Designing a minibinder against an IS4 family transposase

The surface this binder covered lay near the C-terminal end of its target, an IS4 family transposase from Frankiaceae, of which the sequence here may be a single domain. It was mostly a stretch of helix, with hydrophobic side chains in the middle, polar ones toward the ends and a loop on either side. The binder was a 63-residue miniprotein with an opening loop and two helices.

Target sequence: MSDLPGALLAAKAAGYDHVIVDGTVIETDRVRLPGPTPGVDLWWSAKAHNHGGNIQVVSAPDDGWPLWTSDVRPGREHDSTALRASGALPVPADWTTEVGEILTDLGYEGLRDQVTIPAKRAKGGGLTLDQQNHNRTHNPLRAVGERANALLKVTFRALRNVTLDPWKIGQITKAALVILHTEHGRTT

Starting binder: QYTFEWPPGLYSDAEEVNMSQQSVAGYETILSLAGQYMSPEDRRYLETRLEAHRQFIRDKLAQ

This is the structural model for those sequences.
Amino acid sequence: MSDLPGALLAAKAAGYDHVIVDGTVIETDRVRLPGPTPGVDLWWSAKAHNHGGNIQVVSAPDDGWPLWTSDVRPGREHDSTALRASGALPVPADWTTEVGEILTDLGYEGLRDQVTIPAKRAKGGGLTLDQQNHNRTHNPLRAVGERANALLKVTFRALRNVTLDPWKIGQITKAALVILHTEHGRTT
Amino acid sequence: QYTFEWPPGLYSDAEEVNMSQQSVAGYETILSLAGQYMSPEDRRYLETRLEAHRQFIRDKLAQ
């Protein structure tokens, strides 16, 4: 399953009522290419404090099994920017109206009309009781997705000793997902 | 010498061949895109698994 709508249809067929989206930075050796910010390399990721590519990962809610991975974006991009640029959006209306939620962290705040984010504390104030209850339910469910990132990184450990063309990270990650799904007998 | 087998009793022969073909495609893709940049150890790890699936397919089709 190579595209997001297909992965979401498979998730619906598996009976999931939500999925999790999170970004991971796949670290690479230093790549000295200029980016749009003077003095900052294109592939530098402040989040990772290293060079790398941003991969958006959709994972299953039960144990964080990875369902889909995006094409790569430069590691300097925030998760919401990378998700927009990946070509995965807009989320199919059938998913959001008929199946369930896509749970994310606050790094996706600009996409809150398409994904579910935690409640953010108002300036100078605390969270209301409803917001606290939302976060108590939301945050543990979202955190399950961190397992998907760990499961995928086996391939990238194999690549850590080389200067990799970082634009290939997305295709390599998708190939790793095929191997993971096939060898474990589990796509969802 | 690494060998690969699918769990017995879970899959038909056709399913096992198809699954190994998918694994072969995945390993070939990774090696094609990144193989020249890998350490010899990491490249050999992937090539060993690729060959194990190729051998599984050959053995299954020879039956």
């Amino acid at each position: 399953m190579s595209d997001l709508p297909g992965a979401l249809l498979a998730a619906k067929a598996a009976g999931y009522d939500h999925v999790i989206v999170d970004g991971t930075v796949i670290e690479t050796d230093r790549v000295r290419l200029p980016g749009p910010t003077p003095g900052v390399d294109l592939w530098w990721s402040a989040k990772a404090h290293n060079h790398g590519g941003n991969i958006q990962v959709v994972s299953a809610p039960d144990d964080g099994w990875p369902l889909w991975t995006s094409d790569v974006r430069p590691g300097r991009e925030h998760d919401s920017t990378a998700l927009r640029a990946s070509g995965a959006l807009p989320v199919p209306a059938d998913w959001t109206t008929e199946v369930g939620e896509i749970l994310t962290d606050l790094g996706y705040e600009g996409l809150r009309d398409q994904v579910t984010i935690p409640a953010k504390r108002a300036k100078g104030g605390g969270l209301t009781l409803d917001q606290q209850n939302h976060n108590r339910t939301h945050n543990p469910l979202r955190a399950v997705g961190e397992r998907a990132n760990a499961l995928l990184k086996v391939t990238f450990r194999a690549l850590r000793n080389v200067t990799l063309d970082p634009w290939k990270i997305g295709q390599i990650t998708k190939a790793a997902l095929v191997i993971l799904h096939t060898e474990h007998g589990r796509t969802t | 010498q690494y060998t690969f087998e699918w769990p017995p009793g879970l899959y038909s022969d056709a399913e096992e061949v198809n699954m190994s073909q998918q694994s072969v495609a995945g390993y070939e893709t990774i090696l094609s895109l990144a193989g020249q940049y890998m350490s010899p150890e990491d490249r050999r790890y992937l090539e060993t698994r690729l060959e194990a699936h190729r051998q599984f397919i050959r053995d299954k089709l020879a039956q």

All the structures and binding outcomes described here were computed by a predictive model, and none was measured.

At the start, the binder's first helix set Met19 against target Thr182, Tyr27 against target Ile179, Thr29 and Ile30 against target Ala175, and Leu33 against target Gln171 and Ile172. Binder Ser23, Tyr27 and His53 made hydrogen bonds to target Glu183. Each mutant was built on the best design so far, the incumbent, and compared with it. Its mutations were carried forward only if it won.

The first mutant changed serine 39 to leucine and aspartate 42 to valine, and the prediction placed it below the incumbent. Binder position 39, in the loop between the helices, had no lasting contact with the target in either form. In the second helix, Asp42 had rested against target Ala158, and valine lost that contact. The binder shifted, and its His53 lost the hydrogen bond to target Glu183. Either mutation could have been responsible.

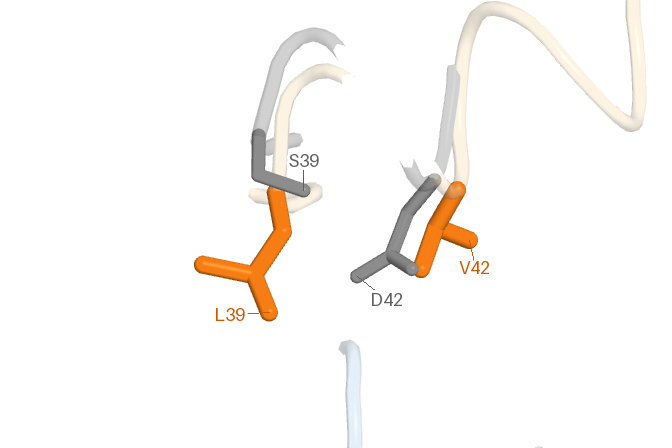
Aspartate 42 to valine and serine 39 to leucine, with the old binder laid onto the new pose, old side chains gray and new ones orange; target residues, blue in the close-ups, are too distant to appear here. In every panel, a dashed line is a polar contact in that particular model; a bond that most other predictions lack is treated as absent in the text.

What changing isoleucine 30 to arginine did to predicted binding was weaken it greatly. From the binder's first helix, Ile30 had touched target Thr155 and Ala175, whereas the mutant could not be placed reliably on the target. A long, charged side chain was probably a poor match for this largely hydrophobic patch.

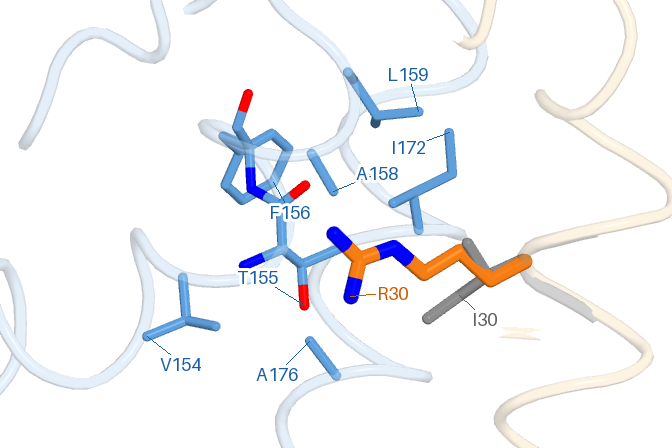
Isoleucine 30 to arginine, laid onto the earlier design's pose, among target residues including Thr155, Phe156, Ile172 and Ala176.

Applied to this binder, arginine 49 to histidine was predicted to be highly detrimental to binding. Arg49, in the second helix, had only grazed target Glu183, yet with histidine no convincing binding arrangement emerged. So faint a contact hardly explained the loss, though a long, positive side chain may have helped by attracting the glutamate from a distance.

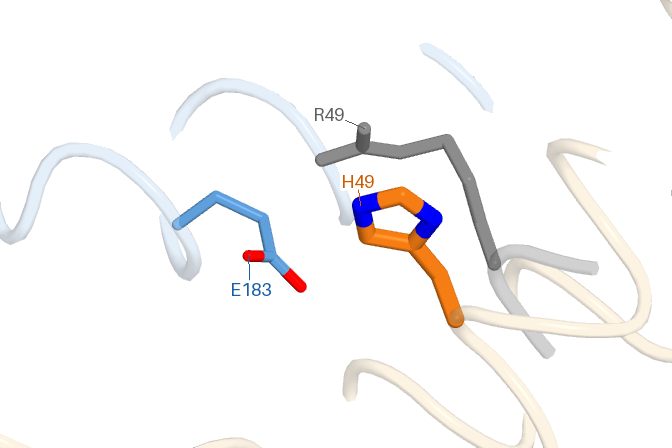
Arginine 49 to histidine, with target Glu183.

According to the prediction, changing glutamate 16 to glutamine and glutamate 41 to histidine made the binder better at holding the target. Neither position, one in each binder helix, touched the target consistently before or after, so the contacts offered no explanation. Removing two negative charges may have helped, but neither mutation could be credited alone. This mutant became the incumbent.

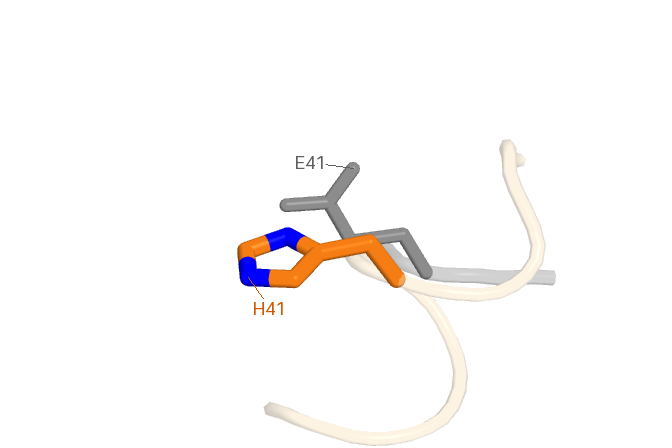
Glutamate 41 to histidine, with no target residue near enough to draw.

Once tyrosine 27 was changed to phenylalanine, the binder was expected to grip the target far more loosely than the incumbent did. Tyr27 had lain against target Ile179 and Glu183 and made a hydrogen bond to the latter. Phenylalanine, the same ring without the hydroxyl, kept only the Ile179 contact. Binder Ser23 also switched its hydrogen bond from target Glu183 to Thr182, and binder Met19 lost touch with Thr182. A new bond from binder Tyr11 to the backbone of target Gly185 did not compensate, which suggested that the hydroxyl of Tyr27 was an important anchor.

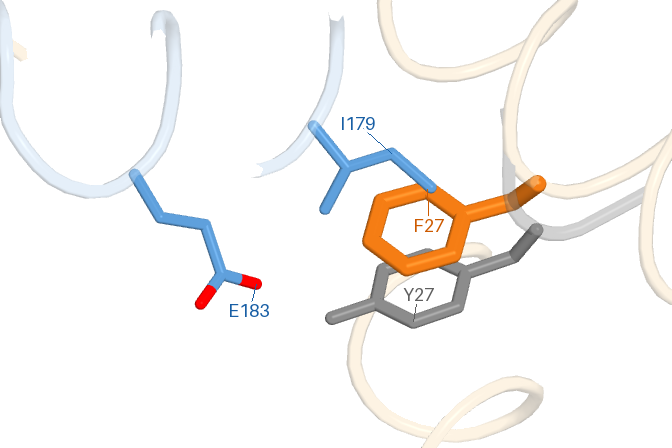
Tyrosine 27 to phenylalanine, with target Ile179 and Glu183.

When it came to methionine 19 to leucine, modelled binding got worse. Both side chains reached from the first helix to target Thr182, but binder Ser23 again traded its hydrogen bond with target Glu183 for one with Thr182. Branched leucine may have fitted this spot less comfortably than flexible methionine.

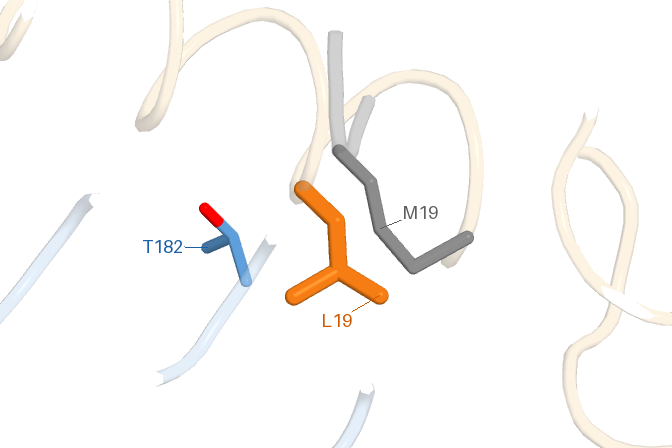
Methionine 19 to leucine, with target Thr182.

The calculation placed leucine 33 to tyrosine far below the incumbent. Leu33, in the binder's first helix, had nestled against target Gln171 and Ile172, and with tyrosine the binder's position became uncertain. A plausible reading was that the site suited leucine's shape and could not accommodate a large ring with a polar tip.

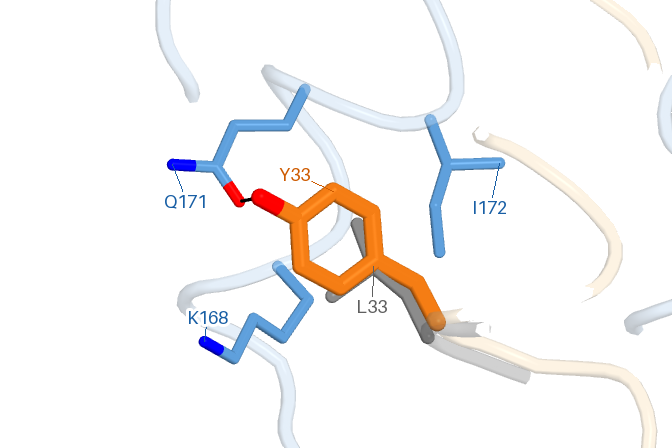
Leucine 33 to tyrosine, with target Lys168, Gln171 and Ile172.

The predicted effect of arginine 49 to aspartate was to weaken binding sharply. In this incumbent, Arg49 had no persistent contact with the target, and the mutant gave no dependable complex to inspect. Charge offered a possible reason, since aspartate replaced a positive group with a negative one in the neighborhood of target Glu183.

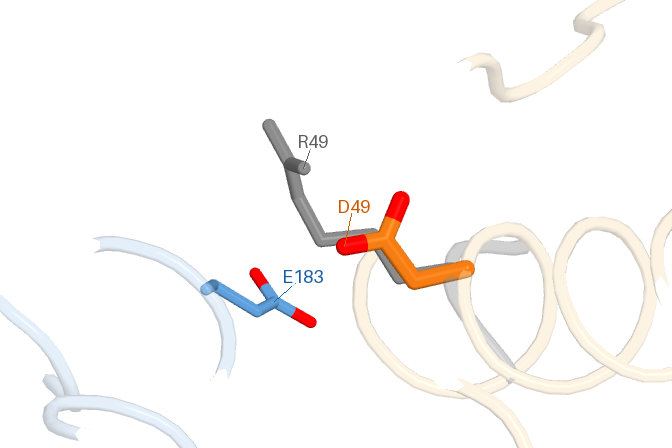
Arginine 49 to aspartate, laid onto the earlier design's pose, with target Glu183.

Applied together, tyrosine 27 to phenylalanine and alanine 34 to lysine were predicted to be very harmful to binding. Binder Tyr27 had supplied a hydrogen bond to target Glu183, while Ala34, farther along the same helix, had just brushed target Leu164 and Ile172. No trustworthy placement remained. Lysine may have crowded those hydrophobic residues, but phenylalanine had already done badly alone, so lysine's share was unknown.

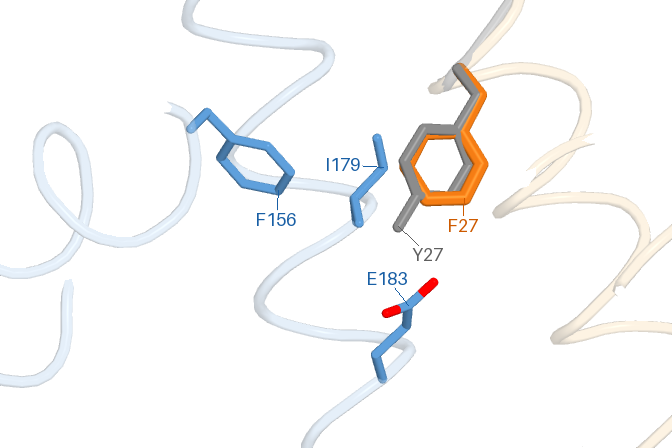
Tyrosine 27 to phenylalanine, laid onto the earlier design's pose, with target Phe156, Ile179 and Glu183.

According to the prediction, isoleucine 30 to valine made the binder much worse at holding the target. In the incumbent, Ile30 covered target Ala175 and Ala176, but valine, one carbon smaller, reached only Ala175. Binder Met19 also came away from target Thr182, and binder Ser23 lost its bond to target Glu183. A new salt bridge from binder Arg49 to Glu183 did not rescue it. Because alanines protrude so little, the binder probably needed isoleucine's reach to fill the space above them.

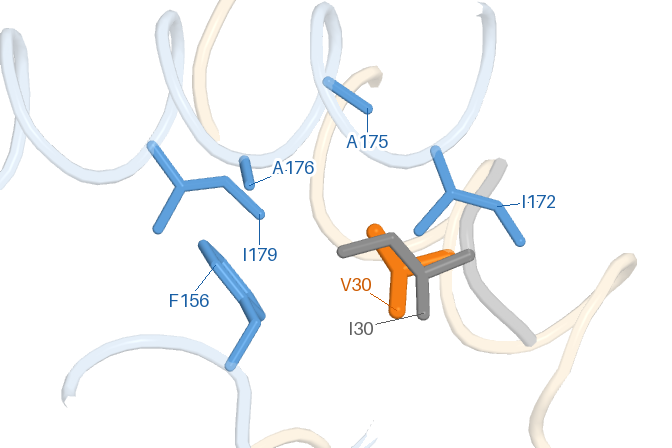
Isoleucine 30 to valine, with target Phe156, Ile172, Ala175, Ala176 and Ile179.

Once methionine 19 was changed to arginine and leucine 33 to phenylalanine, the modelled grip was far looser than the incumbent's. Binder Met19 had leaned on target Thr182, and Leu33 on target Gln171 and Ile172, but the mutant had no well-defined position. Both ends of the contact strip had been altered at once, so the blame could not be divided.

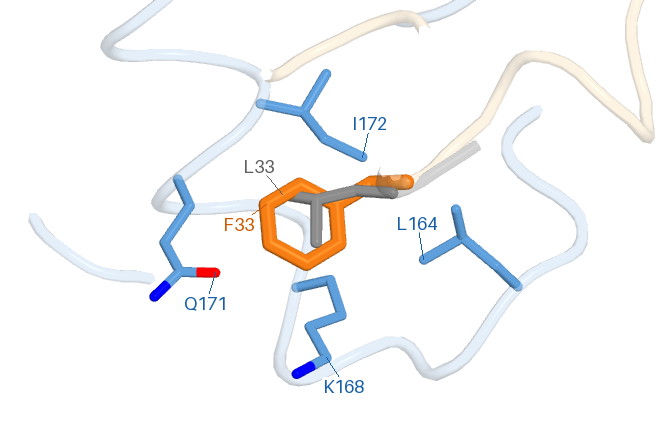
Leucine 33 to phenylalanine, with target Leu164, Lys168, Gln171 and Ile172.

As for leucine 33 to valine combined with arginine 49 to phenylalanine, predicted binding got much worse. No credible complex emerged. Valine may have been too short to replace leucine against target Gln171 and Ile172. However, binder Arg49, despite lacking a stable contact, had already proved hard to replace, and its loss might have been enough.

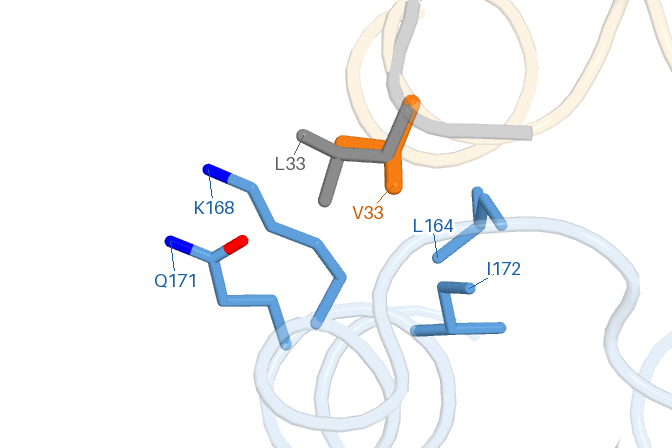
Leucine 33 to valine, with target Leu164, Lys168, Gln171 and Ile172.

Modelling alanine 34 to glycine against the target put it far below the incumbent. Binder Ala34 had made only glancing contact with target Leu164 and Ile172, yet without its methyl group the binder could not be positioned with any certainty. Glycine tends to destabilize helices, so the cost may have come from a looser first helix as well as a small gap at the interface.

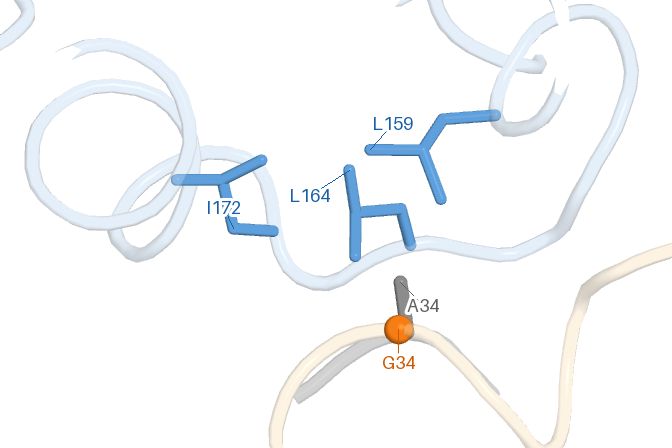
Alanine 34 to glycine, with target Leu159, Leu164 and Ile172.

What asparagine 18 to arginine did to computed binding was strengthen it. Neither side chain at this first-helix position held a contact with the target. Elsewhere, binder Tyr37 gained a contact with target Thr163, and binder Arg49 formed a salt bridge with target Glu183. The benefit seemed indirect, perhaps an effect of the added positive charge. The mutant became the incumbent, carrying Gln16 and His41 with it.

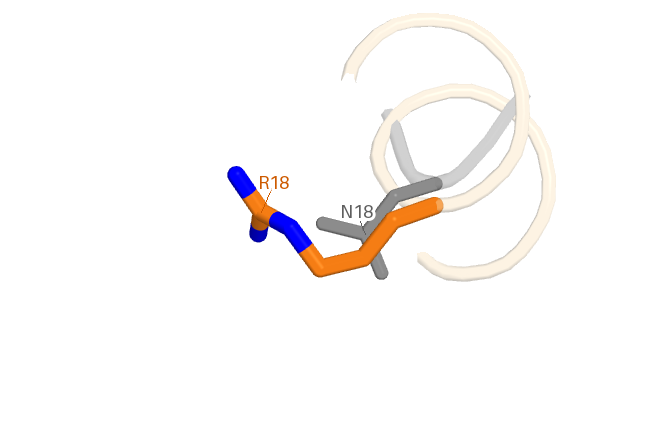
Asparagine 18 to arginine, with no target residue near enough to draw.

Applied to this incumbent, serine 23 to aspartate was predicted to be severely detrimental to binding. Ser23, in the binder's first helix, had made a hydrogen bond to target Glu183, and the mutant yielded no reliable bound structure. Charged aspartate cannot donate that bond as a hydroxyl does, and it probably repelled the glutamate too.

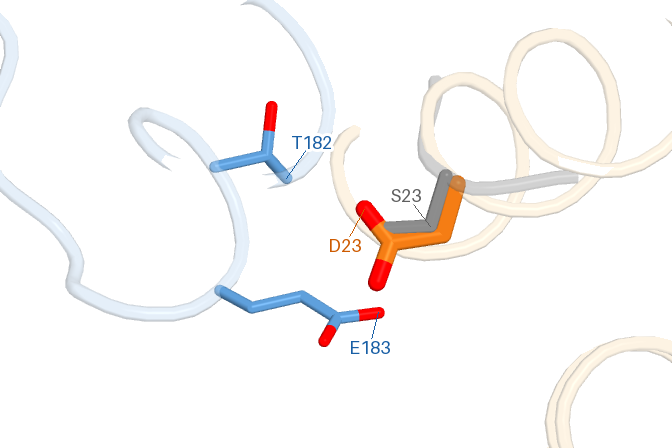
Serine 23 to aspartate, laid onto the earlier design's pose, with target Thr182 and Glu183.

By the model's account, leucine 10 to lysine made the binder better at holding the target. Leu10, in the opening loop, had no regular partner on the target, and lysine only skimmed target Gly185. Its neighbors changed more. Binder Trp6 exchanged its packing against target Thr182 and Glu183 for a hydrogen bond to the Thr182 backbone, while binder Tyr11 settled against target Gly185 and bonded to its backbone. These loop contacts, or the extra positive charge, may have accounted for the gain. Lys10 joined the incumbent.

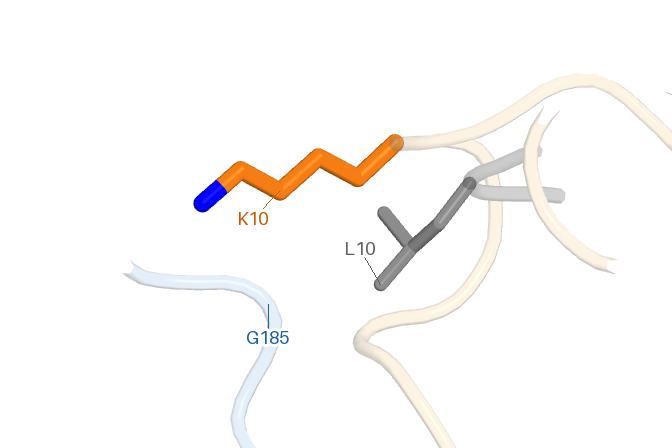
Leucine 10 to lysine, with target Gly185.

Once tyrosine 2 was changed to isoleucine and isoleucine 30 to proline, the binder was expected to grip more loosely than the incumbent. Position 2, in the opening loop, made no sustained target contact either way. The binder sat differently, with Pro30 against target Ala175, Val178 and Ile179, where Ile30 had met Ala175 and Ala176. Proline may have distorted the first helix, although it was not tested alone.

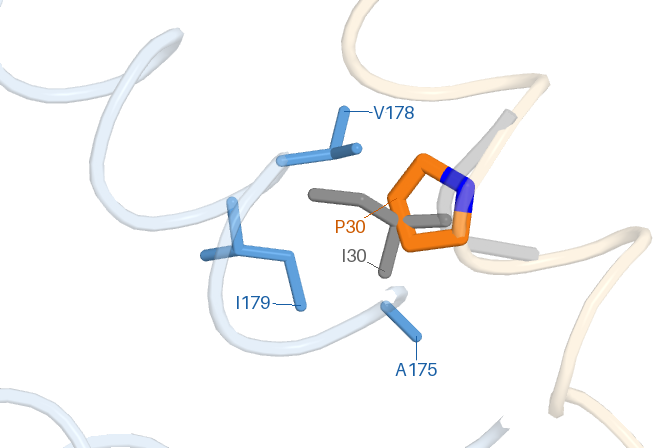
Isoleucine 30 to proline, with the old binder laid onto the new pose, beside target Ala175, Val178 and Ile179.

When it came to aspartate 42 to glutamate together with arginine 49 to aspartate, predicted binding got far worse. In the incumbent's second helix, Asp42 had no settled target contact, while Arg49 held the salt bridge to target Glu183. The mutant's placement was unresolved. The charge reversal was the likelier cause, since it had been very damaging alone in an earlier incumbent.

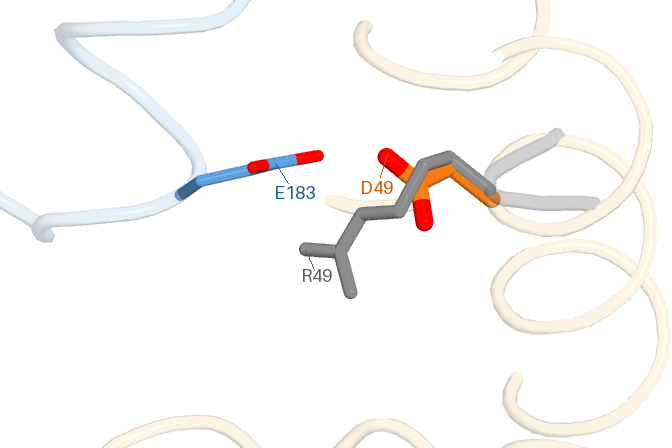
Arginine 49 to aspartate, laid onto the earlier design's pose, with target Glu183.

The best design overall combined leucine 10 to lysine, glutamate 16 to glutamine, asparagine 18 to arginine and glutamate 41 to histidine. It ranked far above the starting binder, and its interface was predicted with confidence.

Final binder: QYTFEWPPGKYSDAEQVRMSQQSVAGYETILSLAGQYMSPHDRRYLETRLEAHRQFIRDKLAQ

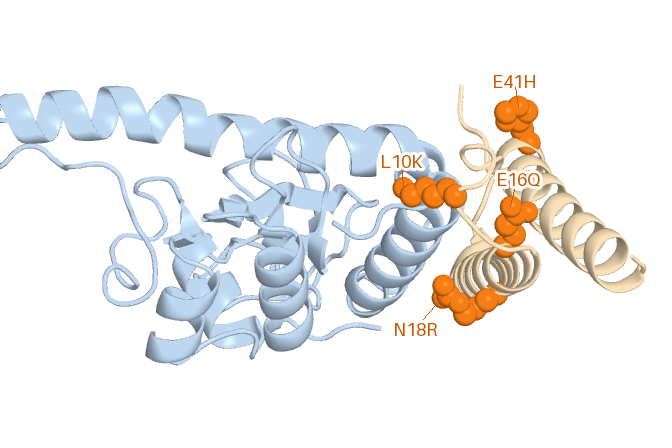
The whole final complex, with the target pale blue, the binder pale orange and the side chains that differ from the start as orange spheres.

Against this target, the predictions favored a helix with closely fitted hydrophobic side chains. On the binder, that meant isoleucine at 30 over target Ala175 and Ala176, leucine at 33 against target Gln171 and Ile172, alanine beside it at 34, and methionine at 19 against target Thr182. Binder Thr29 and Tyr37 extended the strip, though neither was varied. Around target Glu183, the predictions favored hydrogen bond donors and a positive charge, supplied by binder Tyr27, His53 and Arg49. Binder Ser23 added a small hydroxyl nearby, bonded to target Thr182 in the final design, and binder Trp6 and Tyr11 held the target's backbone.

The changes to avoid, by these predictions, were acidic residues at binder positions 23 and 49, loss of the Tyr27 hydroxyl or of Arg49, glycine at 34, and departures from the size and shape of Met19, Ile30 and Leu33. The favored mutants all left those residues in place and made the binder less negative at positions with little or no target contact, a suggestive pattern that did not establish charge as the cause.